User: What chemical problem does this site pose? The target is a DUF4440 domain-containing protein from Actinomycetes, and the design is a 69-residue minibinder.

Target: MAQDRAGSGMSAGDVMDGGAVPHDGQTVETAAGEEIVRLHRIIERWLHGPAGEDDFEPFSDALASGFTMVVPDGALLDRERVVADVRAVRGSEPGLEIHIHDVAVVAADASVVVATYREEHRGSASDRSRHATVVFVRDEHALTGLRWRHLHETWAS

Starting binder: SRAARRRRLIRRLRAAMPRIRREPRSAAGMSDEELREAFEEYLDRHEDLDNLSDEAVLAAFRFYLLYGA

Co-folded model of the target and the binder:
Amino acid sequence: MAQDRAGSGMSAGDVMDGGAVPHDGQTVETAAGEEIVRLHRIIERWLHGPAGEDDFEPFSDALASGFTMVVPDGALLDRERVVADVRAVRGSEPGLEIHIHDVAVVAADASVVVATYREEHRGSASDRSRHATVVFVRDEHALTGLRWRHLHETWAS
Amino acid sequence: SRAARRRRLIRRLRAAMPRIRREPRSAAGMSDEELREAFEEYLDRHEDLDNLSDEAVLAAFRFYLLYGA
């Protein structure tokens, strides 16, 4: 369930531990952070291998219709291309760890959430970080209520 | 042998170089020698690619150039 918080705090009839009215316990920041981490654990598992098609399907399911991505190389790729590229590289990075840092929601409304984060890679041939901006669309049918609509990555250092 | 596989992979890379240069921007400015050296470094740093087909190894290298992983 998506919490609709158009920037105003909610009044609580609930005397729980510090929230005004916690209902499902989730802020937009929490949902974005959980979705970012969730997808990167799926990617990490896929790149580690061994893995089957059931391990891949959650990756492609996370991406909204019309998903596009700018990769650190600078290329703009569509959903079909990103799905095909990731599918082709199962097991290619068995030692890779992906660590997510500094998640921040920079804009949100009833339909869209925009967040930034830093993505650190460890255990690969090149232990690099990248800054990312993600545009999510809200979708009640998505596991976390969010689907990836656009991703822009650039090298952090 | 691993040496024979490595030589075969380098031959496959050479056939694919024009295509590789068109896609990742980082590769567009590389000479044949620079691209070969980058691929050899990639192979040296990846401990166990034996479970991947030659085609999958090349796909993984192209993915690395484009996505950074």
């Amino acid at each position: 369930m998506a919490q609709d918080r158009a920037g105003s705090g909610m009044s609580a009839g609930d005397v729980m531990d510090g929230g005004a009215v916690p209902h499902d316990g989730q802020t937009v920041e929490t949902a974005a952070g959980e979705e970012i981490v969730r997808l990167h654990r799926i990617i990490e598992r896929w790149l580690h291998g061994p893995a089957g098609e059931d391990d891949f399907e959650p990756f492609s399911d996370a991406l909204a219709s019309g998903f596009t991505m700018v990769v650190p190389d600078g290329a703009l790729l569509d959903r079909e291309r990103v799905v095909a590229d990731v599918r082709a590289v199962r097991g290619s990075e068995p030692g890779l760890e992906i660590h997510i840092h500094d998640v921040a929601v920079v804009a949100a409304d009833a339909s869209v959430v925009v967040a930034t984060y830093r993505e650190e890679h460890r255990g690969s041939a090149s232990d690099r970080s990248r800054h990312a901006t993600v545009v999510f669309v809200r979708d009640e049918h998505a596991l976390t209520g969010l689907r990836w609509r656009h991703l822009h990555e650039t090298w952090a250092s | 042998s691993r040496a024979a596989r490595r030589r075969r992979l380098i031959r496959r890379l050479r056939a694919a170089m024009p295509r590789i240069r068109r896609e990742p921007r980082s590769a567009a400015g590389m000479s044949d020698e620079e691209l070969r050296e980058a691929f050899e470094e990639y192979l040296d740093r990846h401990e166990d690619l034996d479970n991947l087909s030659d085609e999958a190894v090349l796909a993984a290298f192209r993915f690395y150039l484009l996505y950074g992983a």

Reply: A binder has to cover greasy side chains while accommodating the charges among them. The target's Met69, Val71, Leu77, Val86 and Val89 offer nonpolar surface, bordered by acidic Asp73, Asp85 and Glu93 and basic Arg81 and Arg130. All structures and binding outcomes here are predictions, with no affinity measurements behind them.

User: Each step swaps binder residues in the running best. Do Arg25→Asn, Ala38→Val, His46→Arg and Ser53→Asp weaken binding?

Reply: No, they are predicted to strengthen it, and all four carry forward. His46 hydrogen-bonds to the target's Glu93, whereas the longer Arg46 reaches the backbone of target Ser92. Position 25 gives up its contacts with target Asp73 and Gly74, and positions 38 and 53 have no lasting contact before or after. These mixed changes don't explain the gain.

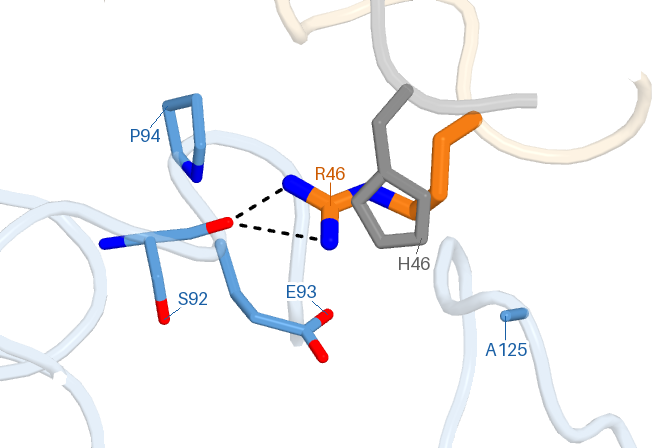
His46→Arg near target Ser92, Glu93 and Ala125, with the old side chain gray, the new one orange and target residues blue. Dashes in these pictures mark polar contacts in a single prediction; only those that persist from model to model count as bonds in the text.

User: Should I expect Pro24→Val to boost binding?

Reply: Yes, a boost is likely, and Val24 joins the running best. Proline rests against the target's Ala75, while valine only grazes Asp73. However, the binder's Asn25 and Ser26 gain backbone hydrogen bonds to that aspartate, though some contacts with target Ala125 disappear. Removing proline's ring may let the loop settle better.

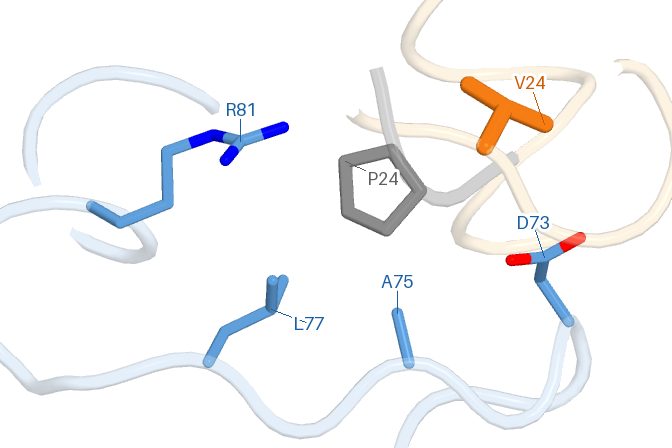
Pro24→Val with target Asp73, Ala75, Leu77 and Arg81.

User: Do Val24→Ala, Arg46→Ala, Ala60→Glu and Leu66→Val make it bind better?

Reply: No, predicted binding is far worse. Ala46 loses arginine's salt bridge to target Glu93, and Glu60 puts a negative charge beside that same acid. Val66, in helix 4, keeps target Val71 but loses leucine's packing and backbone bond with Asp73. Position 24's contact is unchanged. Repulsion and lost contacts could both contribute.

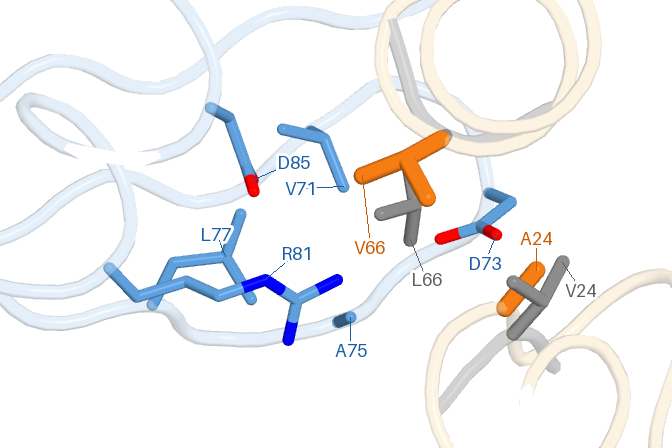
Leu66→Val and Val24→Ala with target Val71, Asp73 and Ala75.

User: In a word or two, what follows from Glu23→Thr, Arg45→Glu, Arg46→Asp and Tyr67→Trp?

Reply: Steep decline, as modelled. The binder shifts, losing the salt bridges from Glu23 to target Arg81 and from Arg46 to target Glu93, plus Arg45's contact with Ala125. Trp67 keeps tyrosine's partners and adds target Val82 and Val86, so wider coverage there is not enough to rescue this combination.

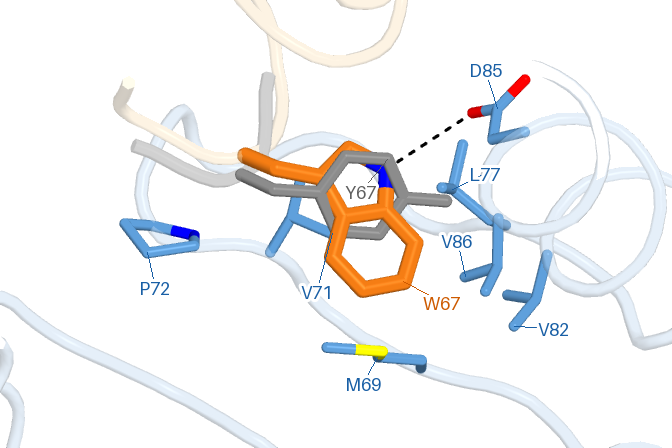
Tyr67→Trp among target Met69, Val71, Leu77, Val82, Asp85 and Val86.

User: Do Glu23→Arg, Asn25→Pro, Arg45→Glu and Leu65→Arg improve binding, or are they a liability?

Reply: They are a major predicted liability, with no reliable placement for the binder. Arg23 would face the target's Arg81 with a like charge, and Pro25 lacks the amide hydrogens asparagine can offer target Asp73. Either might hurt, but the swaps at 45 and 65 cannot be cleared.

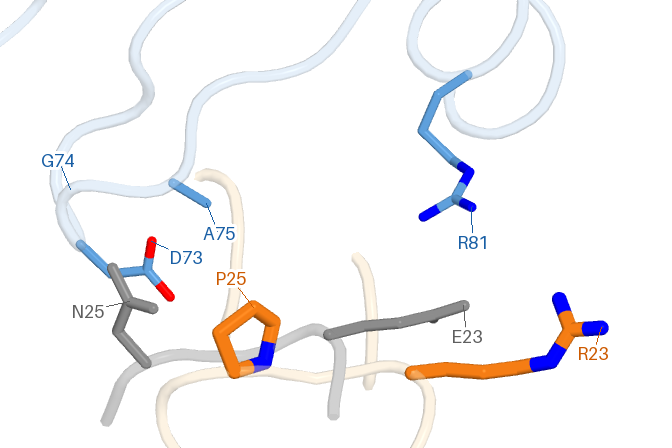
Asn25→Pro and Glu23→Arg with target Asp73, Gly74 and Arg81.

User: What is the expected outcome of Arg45→Trp, Asp48→Leu, Arg62→Trp and Leu66→Ile?

Reply: Probably much diminished binding. No dependable bound arrangement emerges, so the new contacts are unknown. Arg62's salt bridge to target Asp85 cannot survive, and isoleucine branches closer to the backbone than Leu66, perhaps fitting poorly between target Val71 and Asp73. No single cause stands out.

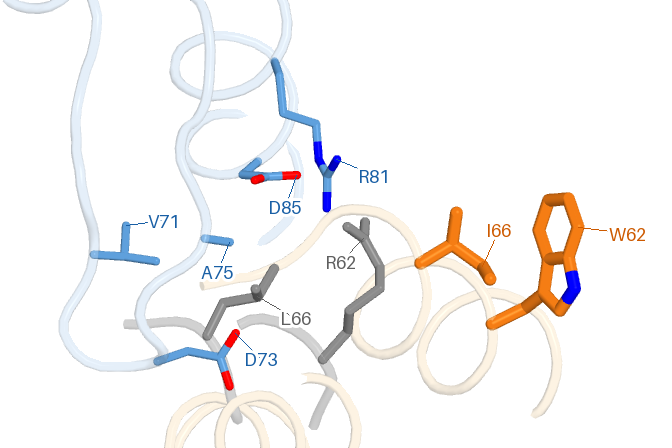
Leu66→Ile and Arg62→Trp, laid onto the earlier design's pose, with target Val71, Asp73, Arg81 and Asp85.

User: Does Leu65→Tyr weaken binding?

Reply: No, predicted binding looks about the same, and Leu65 stays. Both side chains merely brush the target's Asp73. This position in helix 4 seems too peripheral for a ring to find much to cover.

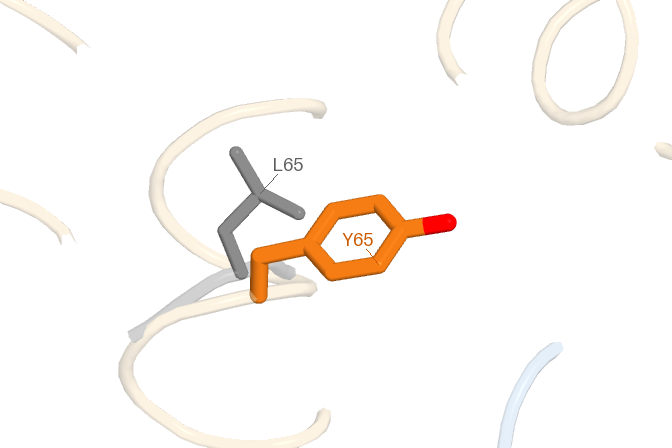
Leu65→Tyr, with no target residue close enough to draw.

User: Should I expect Tyr64→Lys, Leu65→Tyr, Leu66→Ile and Ala69→Leu to boost binding?

Reply: No, expect a large decline. Leu69 gains packing against target His121, but Lys64 loses a faint contact with Ser126. Ile66, like Val66 earlier, holds target Val71 and lets go of Asp73, which makes branching near the backbone a suspect. Tyr65, neutral alone, is a less likely cause.

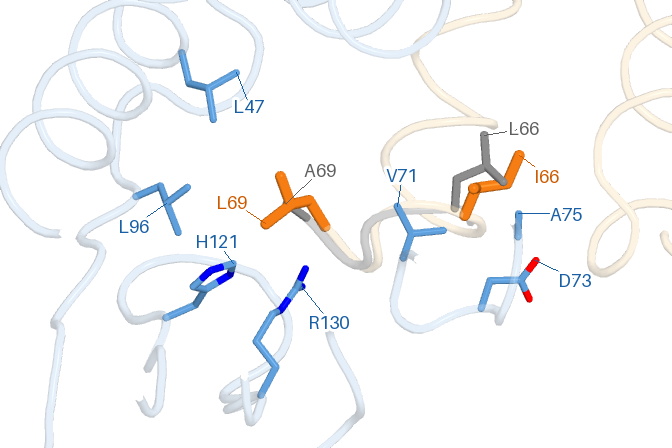
Leu66→Ile and Ala69→Leu with target Val71, Asp73 and His121.

User: Does Tyr67→Leu make it bind better?

Reply: No, it is predicted to bind far worse. Tyr67, in helix 4, lies against the target's Met69, Val71, Leu77 and Asp85, hydrogen-bonds to Asp85, and bonds to Arg130 through its backbone. Leucine only skims target Arg130 and Trp155. This lone swap suggests that being greasy is insufficient without the right reach and shape.

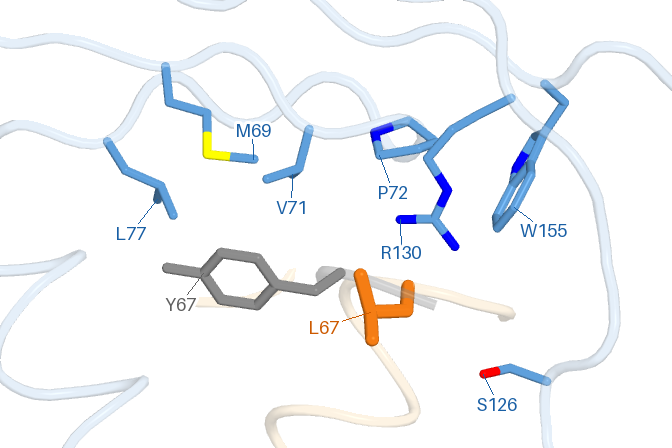
Tyr67→Leu with target Met69, Val71, Leu77, Arg130 and Trp155.

User: In a word or two, what follows from Glu23→Val, Arg45→Glu, Ala60→Phe and Ala69→Asp?

Reply: Sharp predicted decline. The binder finds no convincing position. Val23 cannot pair with the target's Arg81, Phe60 may crowd target Val89 and Ser92, and Asp69 could repel Glu93. Arg45→Glu recurs in poor variants, but always in company, so its share is unknown.

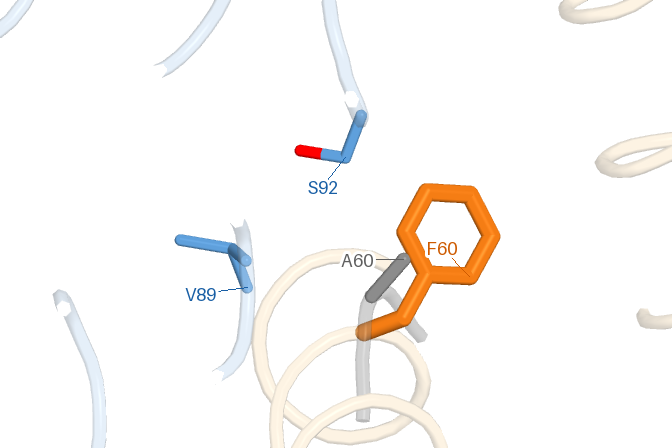
Ala60→Phe with target Val89 and Ser92.

User: Do Asn25→Ile, Phe63→Leu and Tyr67→Ile improve binding, or are they a liability?

Reply: A severe liability, by prediction, with no trustworthy complex. Both rings that cover the nonpolar patch are removed, including Phe63 from target Asp85, Val86 and Val89. Ile25 also lacks asparagine's polar side chain beside target Asp73. Given the Leu67 result, losing the tyrosine might suffice.

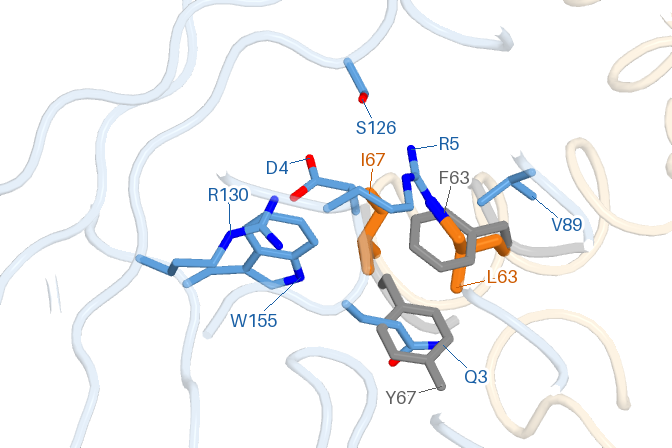
Tyr67→Ile and Phe63→Leu with target residues including Val89, Arg130 and Trp155.

User: What is the expected outcome of Tyr67→Met?

Reply: Probably diminished binding, though less drastically than with leucine. Methionine retains target Val71 and the backbone bond to Arg130, but loses Met69, Leu77 and Asp85. The binder's Gly68 also loses its bond to Arg130. A flexible chain apparently replaces only part of the ring's surface.

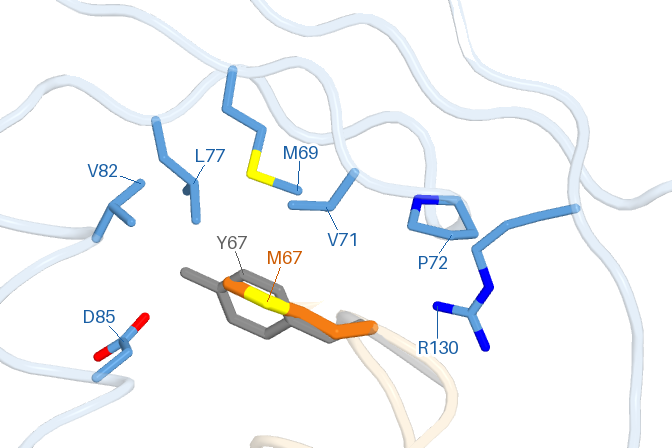
Tyr67→Met with target Met69, Val71, Leu77, Asp85 and Arg130.

User: Does Arg62→Asp weaken binding?

Reply: No, it looks essentially unaffected in the prediction, and Arg62 stays. From helix 4, arginine pairs with the target's Asp85 but also sits near its Arg81, while aspartate engages neither. The lost attraction and relieved repulsion may cancel.

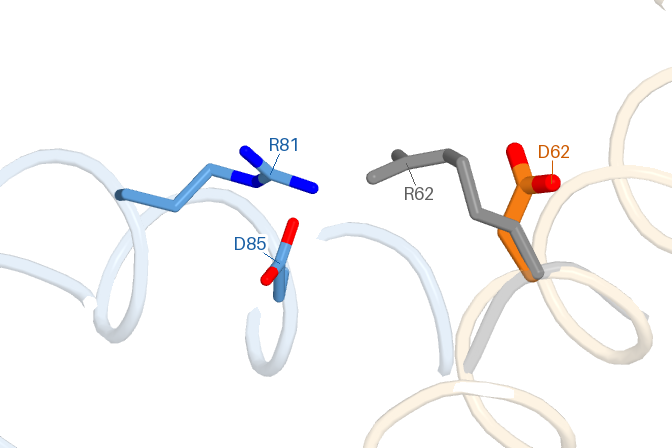
Arg62→Asp with target Arg81 and Asp85.

User: Should I expect Arg45→Ala, Asp48→Ser and Ala69→Val to boost binding?

Reply: Yes, a boost is likely, and this becomes the running best. Asp48, in helix 3, sits near the target's like-charged Glu93, whereas Ser48 is neutral and meets Pro94. Val69 packs against target His121, which alanine hardly reaches. Ala45 largely releases target Ala125, and the binder's Arg46 takes it up, trading its Ser92 hydrogen bond for one to Ser126. Less repulsion and closer packing plausibly share the credit.

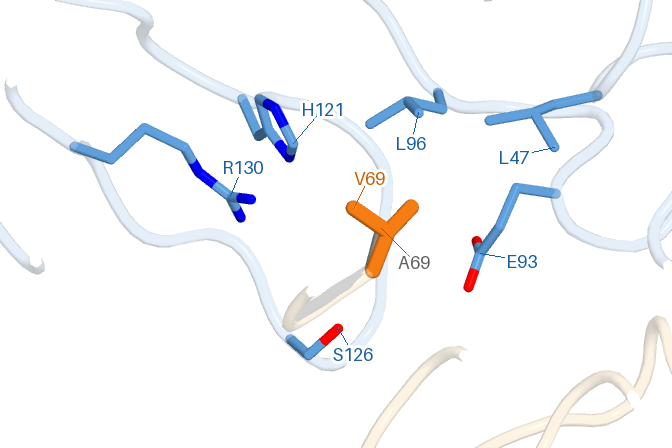
Ala69→Val with target Leu47, Glu93, Leu96 and His121.

User: Do Asn25→Met, Tyr67→Phe and Gly68→Ser make it bind better?

Reply: No, it binds worse in the model. Phe67 preserves tyrosine's packing but has no hydroxyl for target Asp85. Met25 keeps one hydrogen bond to target Asp73, loses the other, and leans onto Gly74 and Ala75. Ser68 adds contact with target Trp155. The lost polar bonds may outweigh the added packing, though no swap is isolated.

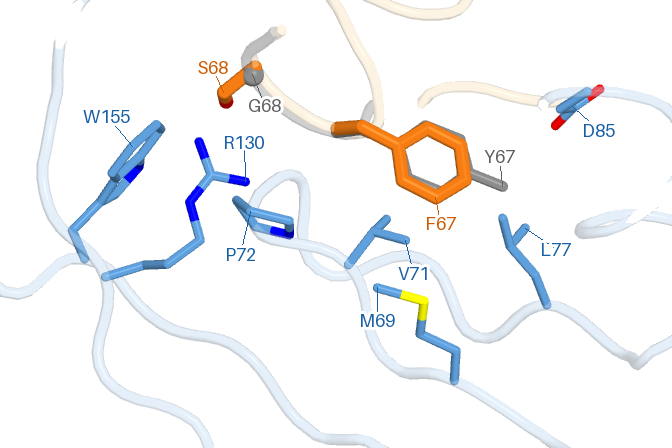
Tyr67→Phe and Gly68→Ser with target Val71, Asp85, Arg130 and Trp155.

User: In a word or two, what follows from Asp53→Pro, Phe63→Val and Leu65→Asp?

Reply: Heavy predicted loss. The binder's placement becomes uncertain. Valine is probably too short to replace Phe63 across target Val86 and Val89, and Asp65 could repel target Asp73. Position 53 has no stable contact beforehand, though proline might distort its loop.

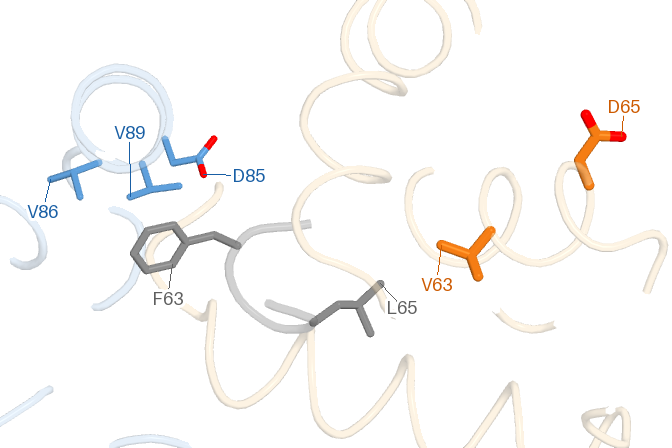
Phe63→Val and Leu65→Asp, laid onto the earlier design's pose, with target Asp85, Val86 and Val89.

User: Do Ser26→Ile, Leu52→Ile and Tyr67→Asn improve binding, or are they a liability?

Reply: They are predicted to be a serious liability, leaving no credible bound geometry. Ile26 lacks serine's hydroxyl for target Asp73, and Ile52 reshapes a side chain that rests on target Ser92. Small, polar Asn67 seems ill suited to the surface tyrosine covers.

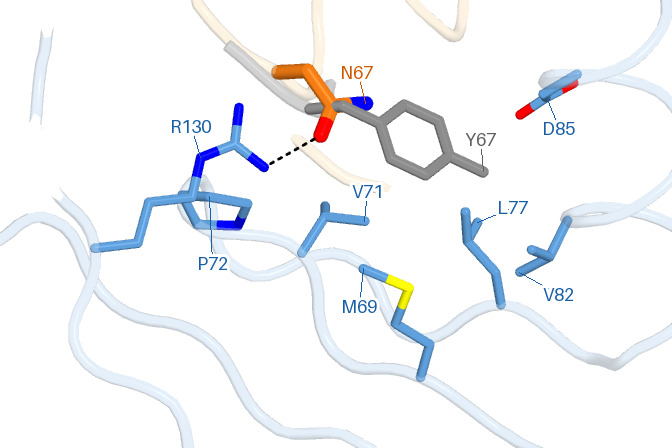
Tyr67→Asn with target Met69, Val71, Leu77 and Asp85.

User: What is the expected outcome of Glu23→Ala, Phe63→Asp and Leu66→Asn?

Reply: Probably far weaker binding. Ala23 gives up the salt bridge to target Arg81. Asp63 loses target Val86 and sets a negative charge against Asp85, a likely penalty. Asn66 keeps target Val71 and the backbone bond with Asp73, but puts a polar group against a greasy one.

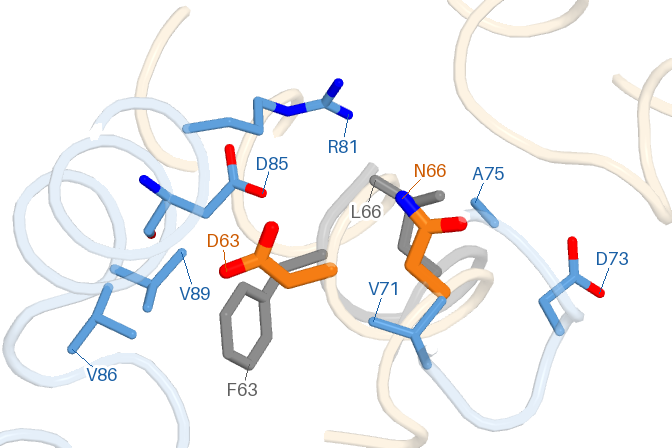
Leu66→Asn and Phe63→Asp with target Val71, Asp73, Asp85, Val86 and Val89.

User: Which design is best overall?

Reply: The one from the Arg45→Ala, Asp48→Ser and Ala69→Val step, which also carries Val24, Asn25, Val38, Arg46 and Asp53. It is predicted to bind far better than the start, with a confidently modelled interface.

Final binder: SRAARRRRLIRRLRAAMPRIRREVNSAAGMSDEELREVFEEYLDARESLDNLDDEAVLAAFRFYLLYGV

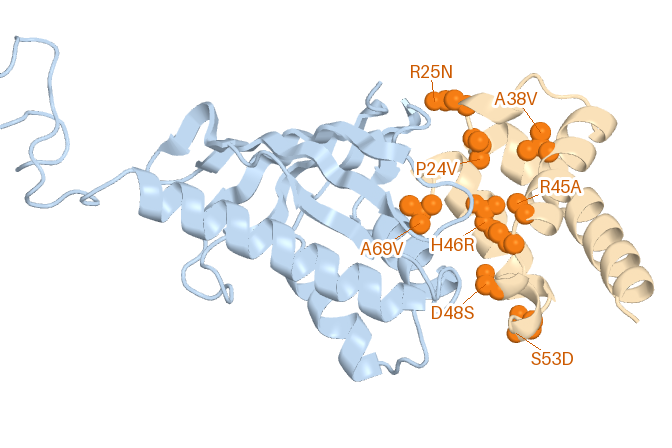
The final complex, with the target pale blue, the binder pale orange and side chains that differ from the start as orange spheres.

User: So what does this target want from a binder?

Reply: The predictions favor a core built on helix 4. The clearest case is the binder's Tyr67, whose ring covers target Met69, Val71 and Leu77 while its hydroxyl meets Asp85. Beside it, aromatic Phe63 covers target Val86 and Val89, and Leu66 spans Val71 and Asp73, though both are varied only in combinations.

Around that core, they favor valine over proline at binder position 24, with polar Asn25 and Ser26 bonding to target Asp73. The best design also pairs acidic Glu23 with target Arg81 and basic Arg46 with Glu93, and sets neutral Ser48 against Pro94 and nonpolar Val69 against His121. Positions 62 and 65 each tolerate the one swap tried alone.

They disfavor losing the ring at 67 and, more tentatively, shrinking 63, using valine or isoleucine at 66, or placing acids beside the target's Asp85 and Glu93.